# Substitutions in a minibinder against CopZ

The target was the copper chaperone CopZ from Bacillota.

Target sequence: MAEVTLQVEGMSCNHCKMSVERALKNLDGVTAATVDLGARTAHVTYDSSRVDIEAMKKAISDAGYEVK

Starting binder sequence: SEVEEVDDEDELWKKLKKIVDKEDKDKMKKFAEKNEKKLPPRVVNALYHFGEVPPEELAEFLKKNIKKADDKAKEVLKALLKIVES

The predicted pose of the binder on its target:
Amino acid sequence: MAEVTLQVEGMSCNHCKMSVERALKNLDGVTAATVDLGARTAHVTYDSSRVDIEAMKKAISDAGYEVK
Amino acid sequence: SEVEEVDDEDELWKKLKKIVDKEDKDKMKKFAEKNEKKLPPRVVNALYHFGEVPPEELAEFLKKNIKKADDKAKEVLKALLKIVES
Repeated sequence: MAEVTLQVEGMSCNHCKMSVERALKNLDGVTAATVDLGARTAHVTYDSSRVDIEAMKKAISDAGYEVK
Repeated sequence: SEVEEVDDEDELWKKLKKIVDKEDKDKMKKFAEKNEKKLPPRVVNALYHFGEVPPEELAEFLKKNIKKADDKAKEVLKALLKIVES
């Protein structure tokens, strides 16, 4: 299992947090995703053989947010 | 009231626009849930957020995502924005 912390812009409320967490958890290979609204981060635990960071960035962008 | 999965793309967007125009929050969420695989995620998220976040926050989300949306999604997002700003 790998872990990464992504900087995510555009999250300002609990619904934004849930949306980003859902987008990440829908990716095959992501086992956990936790957003910290105060830090503007998403901490992701994932199987690097099944999913990569570019897929996470795309999922977040497609959800309407932006990874820095 | 039941919300069905919609297979035809033109019908999908027409039914969604009707639900949005009626400002039916519960149907918006159910429609997003039933048709999640066929809708752009930015549209799905807008539907889930309607009535759940402060109006100014939703307006900012909608304005940003209208710029990125295709024509069909843009029409729905603009309809939501008009409601939020009215």

All structures and binding effects described here were predicted by computation, and none was measured in an experiment.

## Helix 3 and the adjoining loop

The first mutant combined H49->M in binder helix 3 with V53->S in the following loop. Both original residues rested against target H15, and H49 also hydrogen-bonded to target S19. The modelled interaction became much stronger, and this mutant became the incumbent, the design on which further substitutions were made. In a shifted pose, M49 lay against target C16 and S53 hydrogen-bonded to target S12. Binder N45 gained contacts with target H15 and Y65, binder Y48 met target H15, and binder P41 eased away from target D62. A flexible thioether and a small hydroxyl plausibly suited this cysteine and serine patch, though their effects could not be separated.

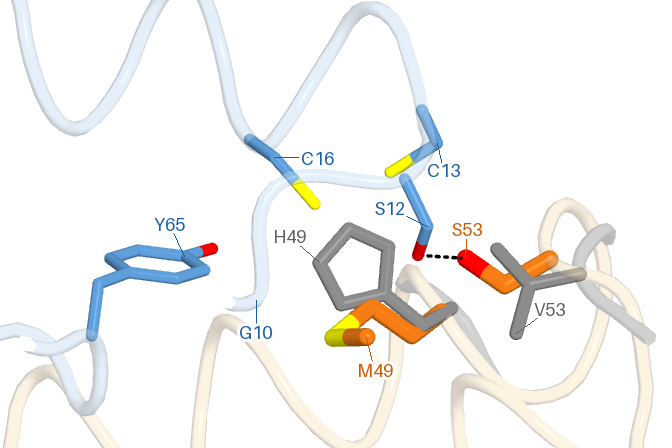
H49->M and V53->S, with the old binder laid onto the new pose, showing old side chains in gray, new ones in orange and target G10, S12, C13, C16 and Y65 in blue. The close-ups each come from a single predicted structure, whose polar contacts are dashed; the description keeps to bonds found in a majority of the models.

Y48->H and N65->Q changed the ring lying against target H15 and a helix 4 amide bonded to the backbone of target G64. The predicted effect was strongly negative. The binder could not be placed reliably, so there were no new contacts to interpret. Glutamine's extra methylene may have misplaced the amide, or histidine may have packed less well.

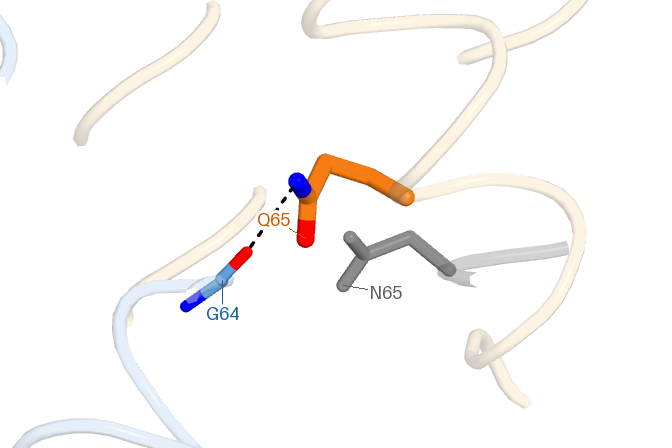
N65->Q beside target G64.

The next mutant carried R42->I and N45->T. Binder R42 had hydrogen-bonded to the backbone of target S61, while N45 bonded to target H15, S19 and the A63 backbone and touched target Y65. The modelled interaction weakened sharply, and no dependable pose emerged. Isoleucine has no polar side-chain group and threonine is a poor stand-in for an amide, so lost hydrogen bonds were a likely cause.

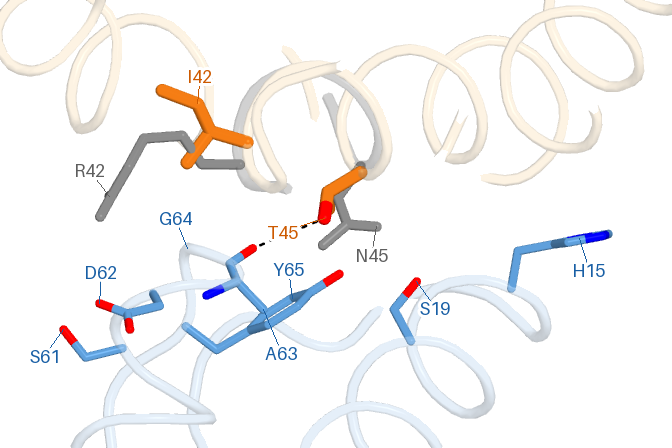
N45->T and R42->I with target H15, S19 and S61 through Y65.

E23->K, K34->A and Y48->I were made together. Of the original residues, only Y48 had a steady partner, target H15. The predicted effect was negative. I48 still touched that histidine, the other two positions stayed out of contact, and binder E57 gained a hydrogen bond to target S12. These contacts did not explain the decline.

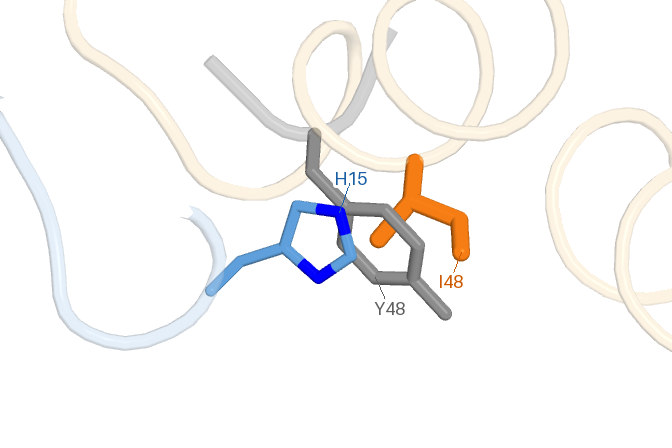
Y48->I beside target H15.

Y48->F and M49->I altered the neighbours that lay against target H15 and C16, respectively. This pair gave a weaker modelled interaction than the incumbent. F48 stayed on target H15, whereas I49 touched target C13 and H15 instead of C16. Branched isoleucine may have lacked methionine's reach, although removing the tyrosine hydroxyl could also have mattered.

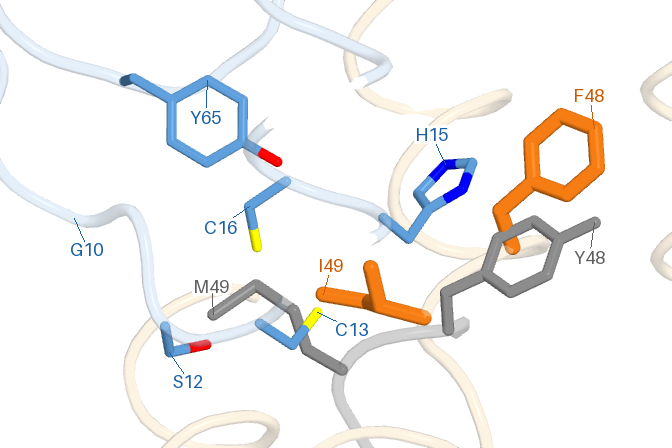
M49->I and Y48->F with target G10, S12, C13, H15, C16 and Y65.

F50->Y added a hydroxyl to a helix 3 residue that had no steady contact with the target. The predicted effect was large and positive, and Y50 joined M49 and S53 in the incumbent. The tyrosine also lacked a stable target partner, so direct contacts offered no explanation. It may have helped settle the binder's own structure around helix 3.

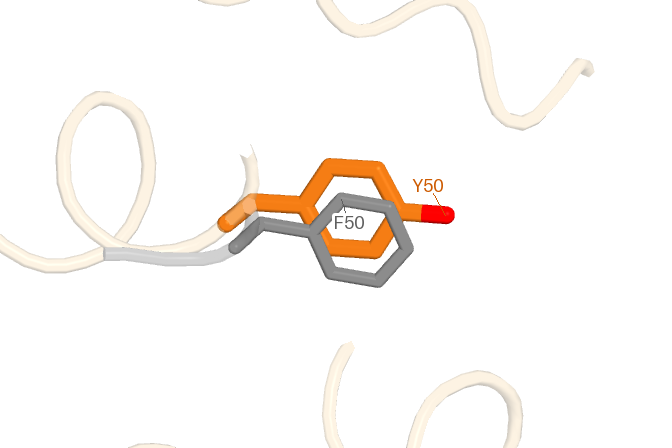
F50->Y, with no target residue near enough to draw.

## Helix 3 and its flanking helices

K30->A and K34->A removed two helix 2 lysines without steady target partners, while S53->A removed the hydroxyl bonded to target S12. The modelled interaction got much weaker. A53 rested on target H15, and the helix 2 alanines made no lasting contact. Binder E36 lost a salt bridge to target R22, binder N45 its bond to target H15, and binder E52 its contact with target C13. Losing the serine may have loosened the pose, but the lysine substitutions could have contributed.

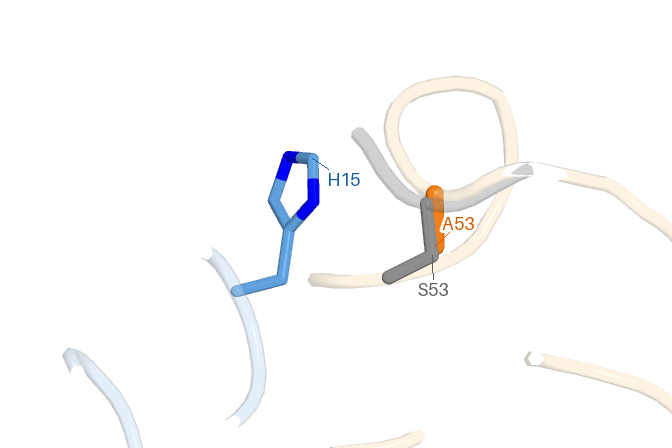
S53->A beside target H15, with the old binder laid onto the new pose.

P41->K and F61->K replaced a helix 3 proline that grazed target D62 and A63 and a helix 4 ring that covered target G64 and Y65. The result was a strongly negative predicted effect, with no trustworthy placement of the binder. A charged lysine was probably a poor replacement for a flat ring against glycine and tyrosine, though the proline may also have helped shape its helix.

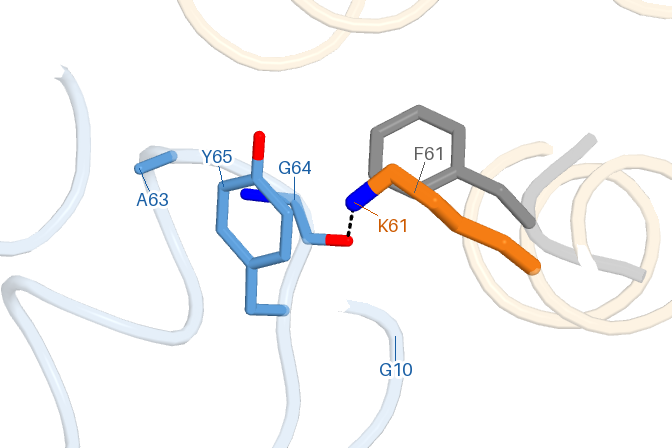
F61->K with target G10, A63, G64 and Y65.

N45->D, Y48->E and F61->N changed the amide bonded to target H15, S19 and A63, the ring on target H15, and the ring on target G64 and Y65. The modelled interaction was far weaker, and the pose was too uncertain to read. Aspartate cannot donate a hydrogen bond to a backbone carbonyl as asparagine can, and two aromatic surfaces had gone as well. Any of these losses might have been responsible.

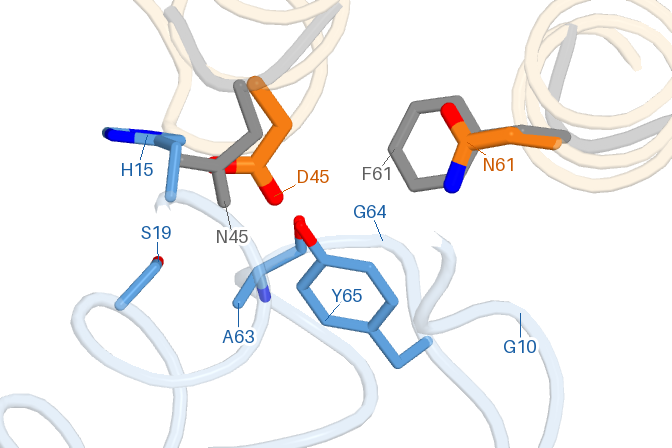
N45->D and F61->N, laid onto the earlier design's pose, with target G10, H15, S19, A63, G64 and Y65.

K34->A was then tested alone, at a helix 2 site with no steady target contact. Its predicted effect was negative. Alanine made no lasting contact either, so the cause was presumably indirect, perhaps involving the binder's charge or fold. This raised the possibility that K34->A had also burdened the two earlier mutants containing it.

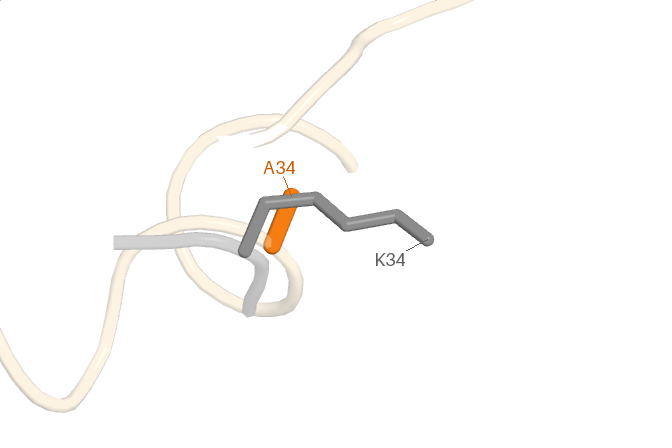
K34->A, with no target residue within drawing distance.

M49->L and E52->K replaced the helix 3 residues lying against target C16 and C13, respectively. Together they greatly weakened the modelled interaction. L49 moved onto target H15, which K52 only brushed. Binder S53 lost its bond to target S12, and binder N45 its bond to target H15 and contact with target Y65. New contacts from binder P41 to target D62 and binder E57 to target S12 did not compensate. Like isoleucine, leucine missed target C16, suggesting that shape mattered at position 49, although the charge reversal confounded the comparison.

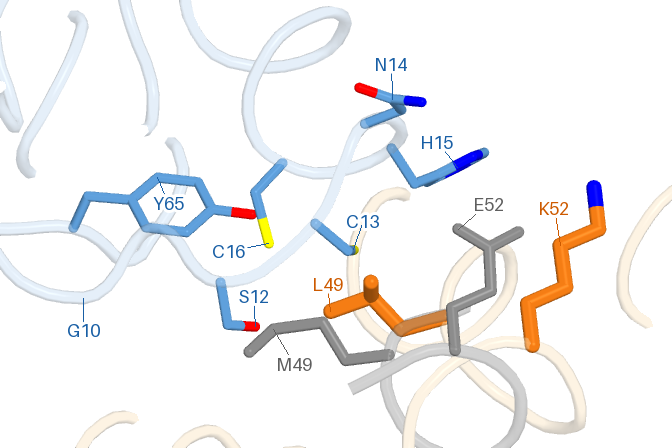
M49->L and E52->K with target G10, S12 through C16, and Y65.

N45->Y put an aromatic ring in place of the amide that bonded to target H15, S19 and A63 and touched target Y65. On its own, it had a strongly negative predicted effect. No reliable complex was obtained. Tyrosine was probably too bulky and could not reproduce the amide's bonds. A specific need for asparagine would also fit the threonine and aspartate mutants.

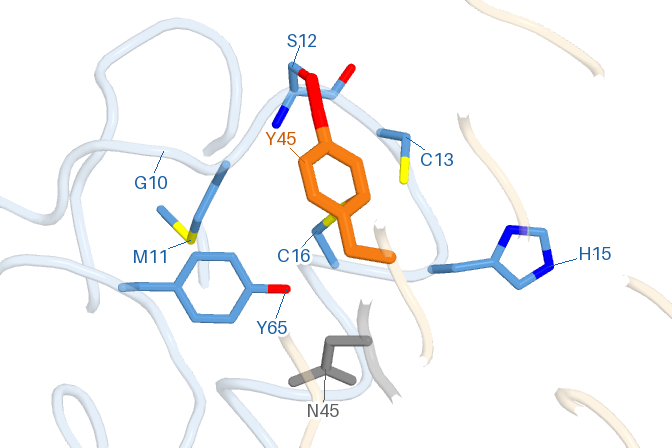
N45->Y with target G10 through C13, H15, C16 and Y65.

## The interface rim and nearby positions

E36->K, S53->Y and K64->H changed three polar contacts: binder E36 and K64 formed salt bridges with target R22 and E66, respectively, and S53 bonded to target S12. A much weaker modelled interaction followed. K36 and Y53 found no steady partners, and H64 only skimmed target G64 and E66. Binder M49 slid from target C16 to H15, while binder N45 and E52 lost their packing against target Y65 and C13. Binder P41 and E57 picked up target D62 and C13. Likely causes included placing lysine near arginine, weakening the other charge pair and crowding the loop, but none was isolated.

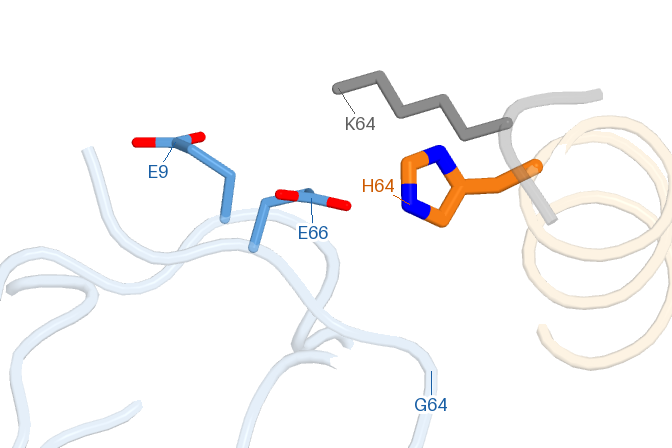
K64->H with target E9, G64 and E66.

K30->A, E56->D and K72->D fell in binder helices 2, 4 and 5, all at positions without steady target contacts. The modelled interaction got stronger, and all three passed into the incumbent. The new residues also lacked steady partners, leaving the gain unexplained by contacts. A more negative binder surface was one possible influence.

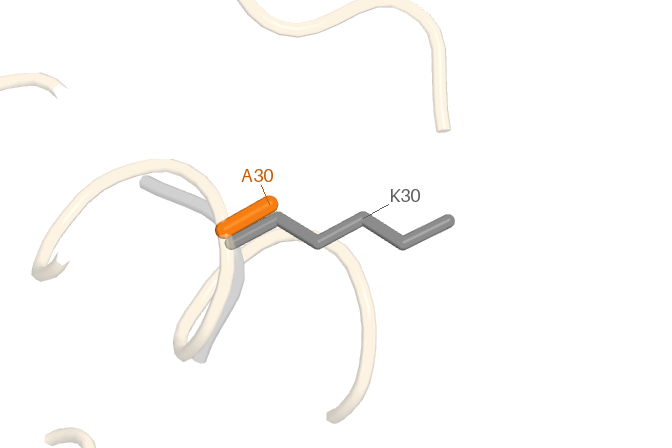
K30->A, with no target residue close enough to show.

Y48->S, K64->L and K68->R replaced the ring on target H15, the lysine paired with target E66, and a lysine that lightly touched target S61 and Y65. The predicted effect was large and negative. S48 and L64 made only glancing contact with target H15 and G64, respectively. R68 took over the salt bridge to target E66 and bonded to the backbone of target Y65, but binder N45 lost its bond to target H15 and binder E52 left target C13. Serine may have been too small to support the histidine, and the replacement salt bridge was evidently not enough to offset the losses.

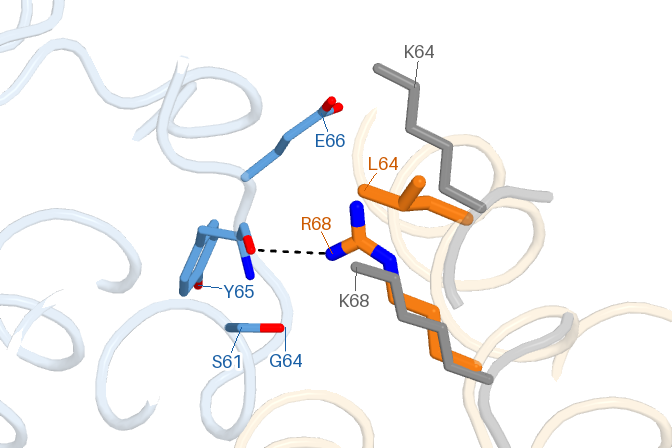
K68->R and K64->L with target S61, G64, Y65 and E66.

L16->A and E60->K, at binder helix 1 and helix 4 sites without steady target contacts, accompanied Y48->I at the position touching target H15. The predicted effect was positive, and the incumbent took on all three. I48 kept the packing against target H15, and binder E52 gained a hydrogen bond to that residue's backbone. A16 and K60 stayed out of contact. Isoleucine thus seemed an adequate partner for the histidine, and its earlier setback may have reflected the accompanying K34->A, but the gain could not be assigned to any one substitution.

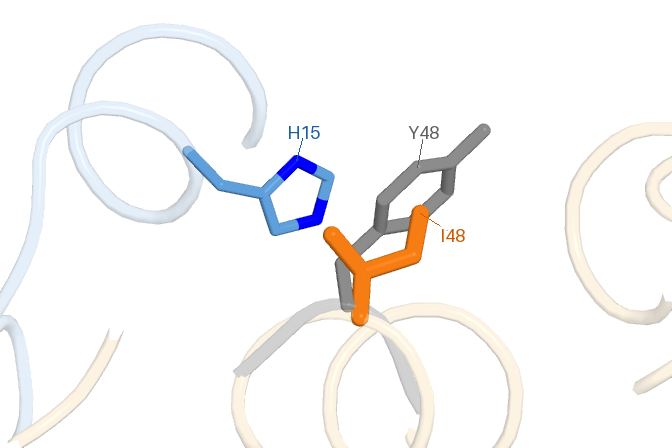
Y48->I next to target H15.

M49->L, P54->A and E57->N changed the methionine on target C16, a loop proline that grazed target S12, and a helix 4 glutamate resting against that serine. The modelled interaction weakened greatly, and the incumbent was retained. L49 again sat on target H15, A54 had no steady partner, and N57 remained against target S12. Binder E52 lost its contacts with target C13 and H15, and binder S53 its bond to target S12. The similar rearrangement in both leucine mutants pointed to position 49, though neither tested it alone.

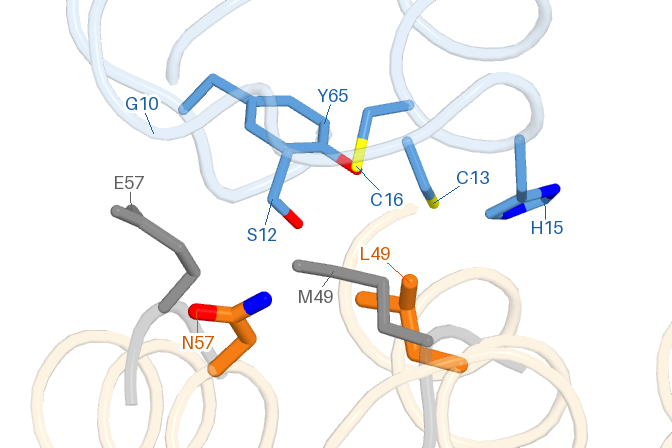
M49->L and E57->N with target G10, S12, C13, H15, C16 and Y65.

## The whole interface

The best design overall carried L16->A, K30->A, Y48->I, H49->M, F50->Y, V53->S, E56->D, E60->K and K72->D. Its modelled interaction was much stronger than that of the starting binder, and its interface was predicted with confidence.

Final binder sequence: SEVEEVDDEDELWKKAKKIVDKEDKDKMKAFAEKNEKKLPPRVVNALIMYGESPPDELAKFLKKNIKKADDDAKEVLKALLKIVES

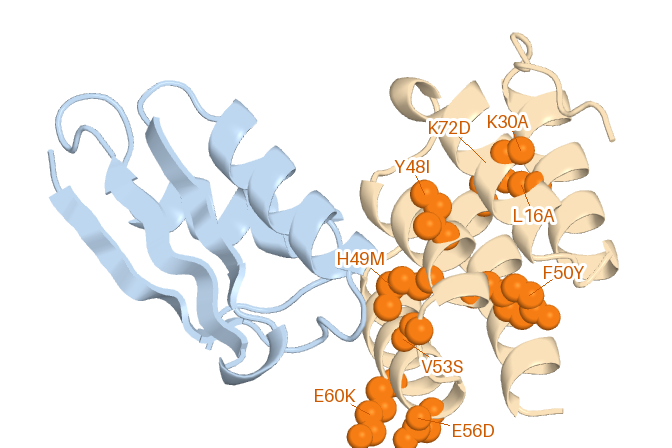
The whole final complex, with the target in pale blue, the binder in pale orange and side chains that differ from the start as orange spheres.

The predictions favored a binder centred on a compact amide, N45, hydrogen-bonded to target H15, S19 and the A63 backbone. Beside it they favored a substantial hydrophobic side chain at position 48 against target H15, unbranched M49 against target C16, E52 against target C13 and the H15 backbone, and the small hydroxyl of S53 bonded to target S12.

Along the target's S61 to E66 stretch, the preferred design used R42 and N65 for hydrogen bonds to the backbone and aromatic F61 to cover target G64 and Y65. Binder E36 and K64 supplied complementary charges for target R22 and E66. Away from direct contact, single substitutions supported tyrosine over phenylalanine at binder position 50 and lysine over alanine at 34.

The clearest thing to avoid in the predictions was a bulky replacement for binder N45. Combined substitutions also argued, less directly, against branched residues at binder position 49, serine or glutamate at 48, alanine or tyrosine at 53, polar replacements for F61, and reversed charges at 36 or 52.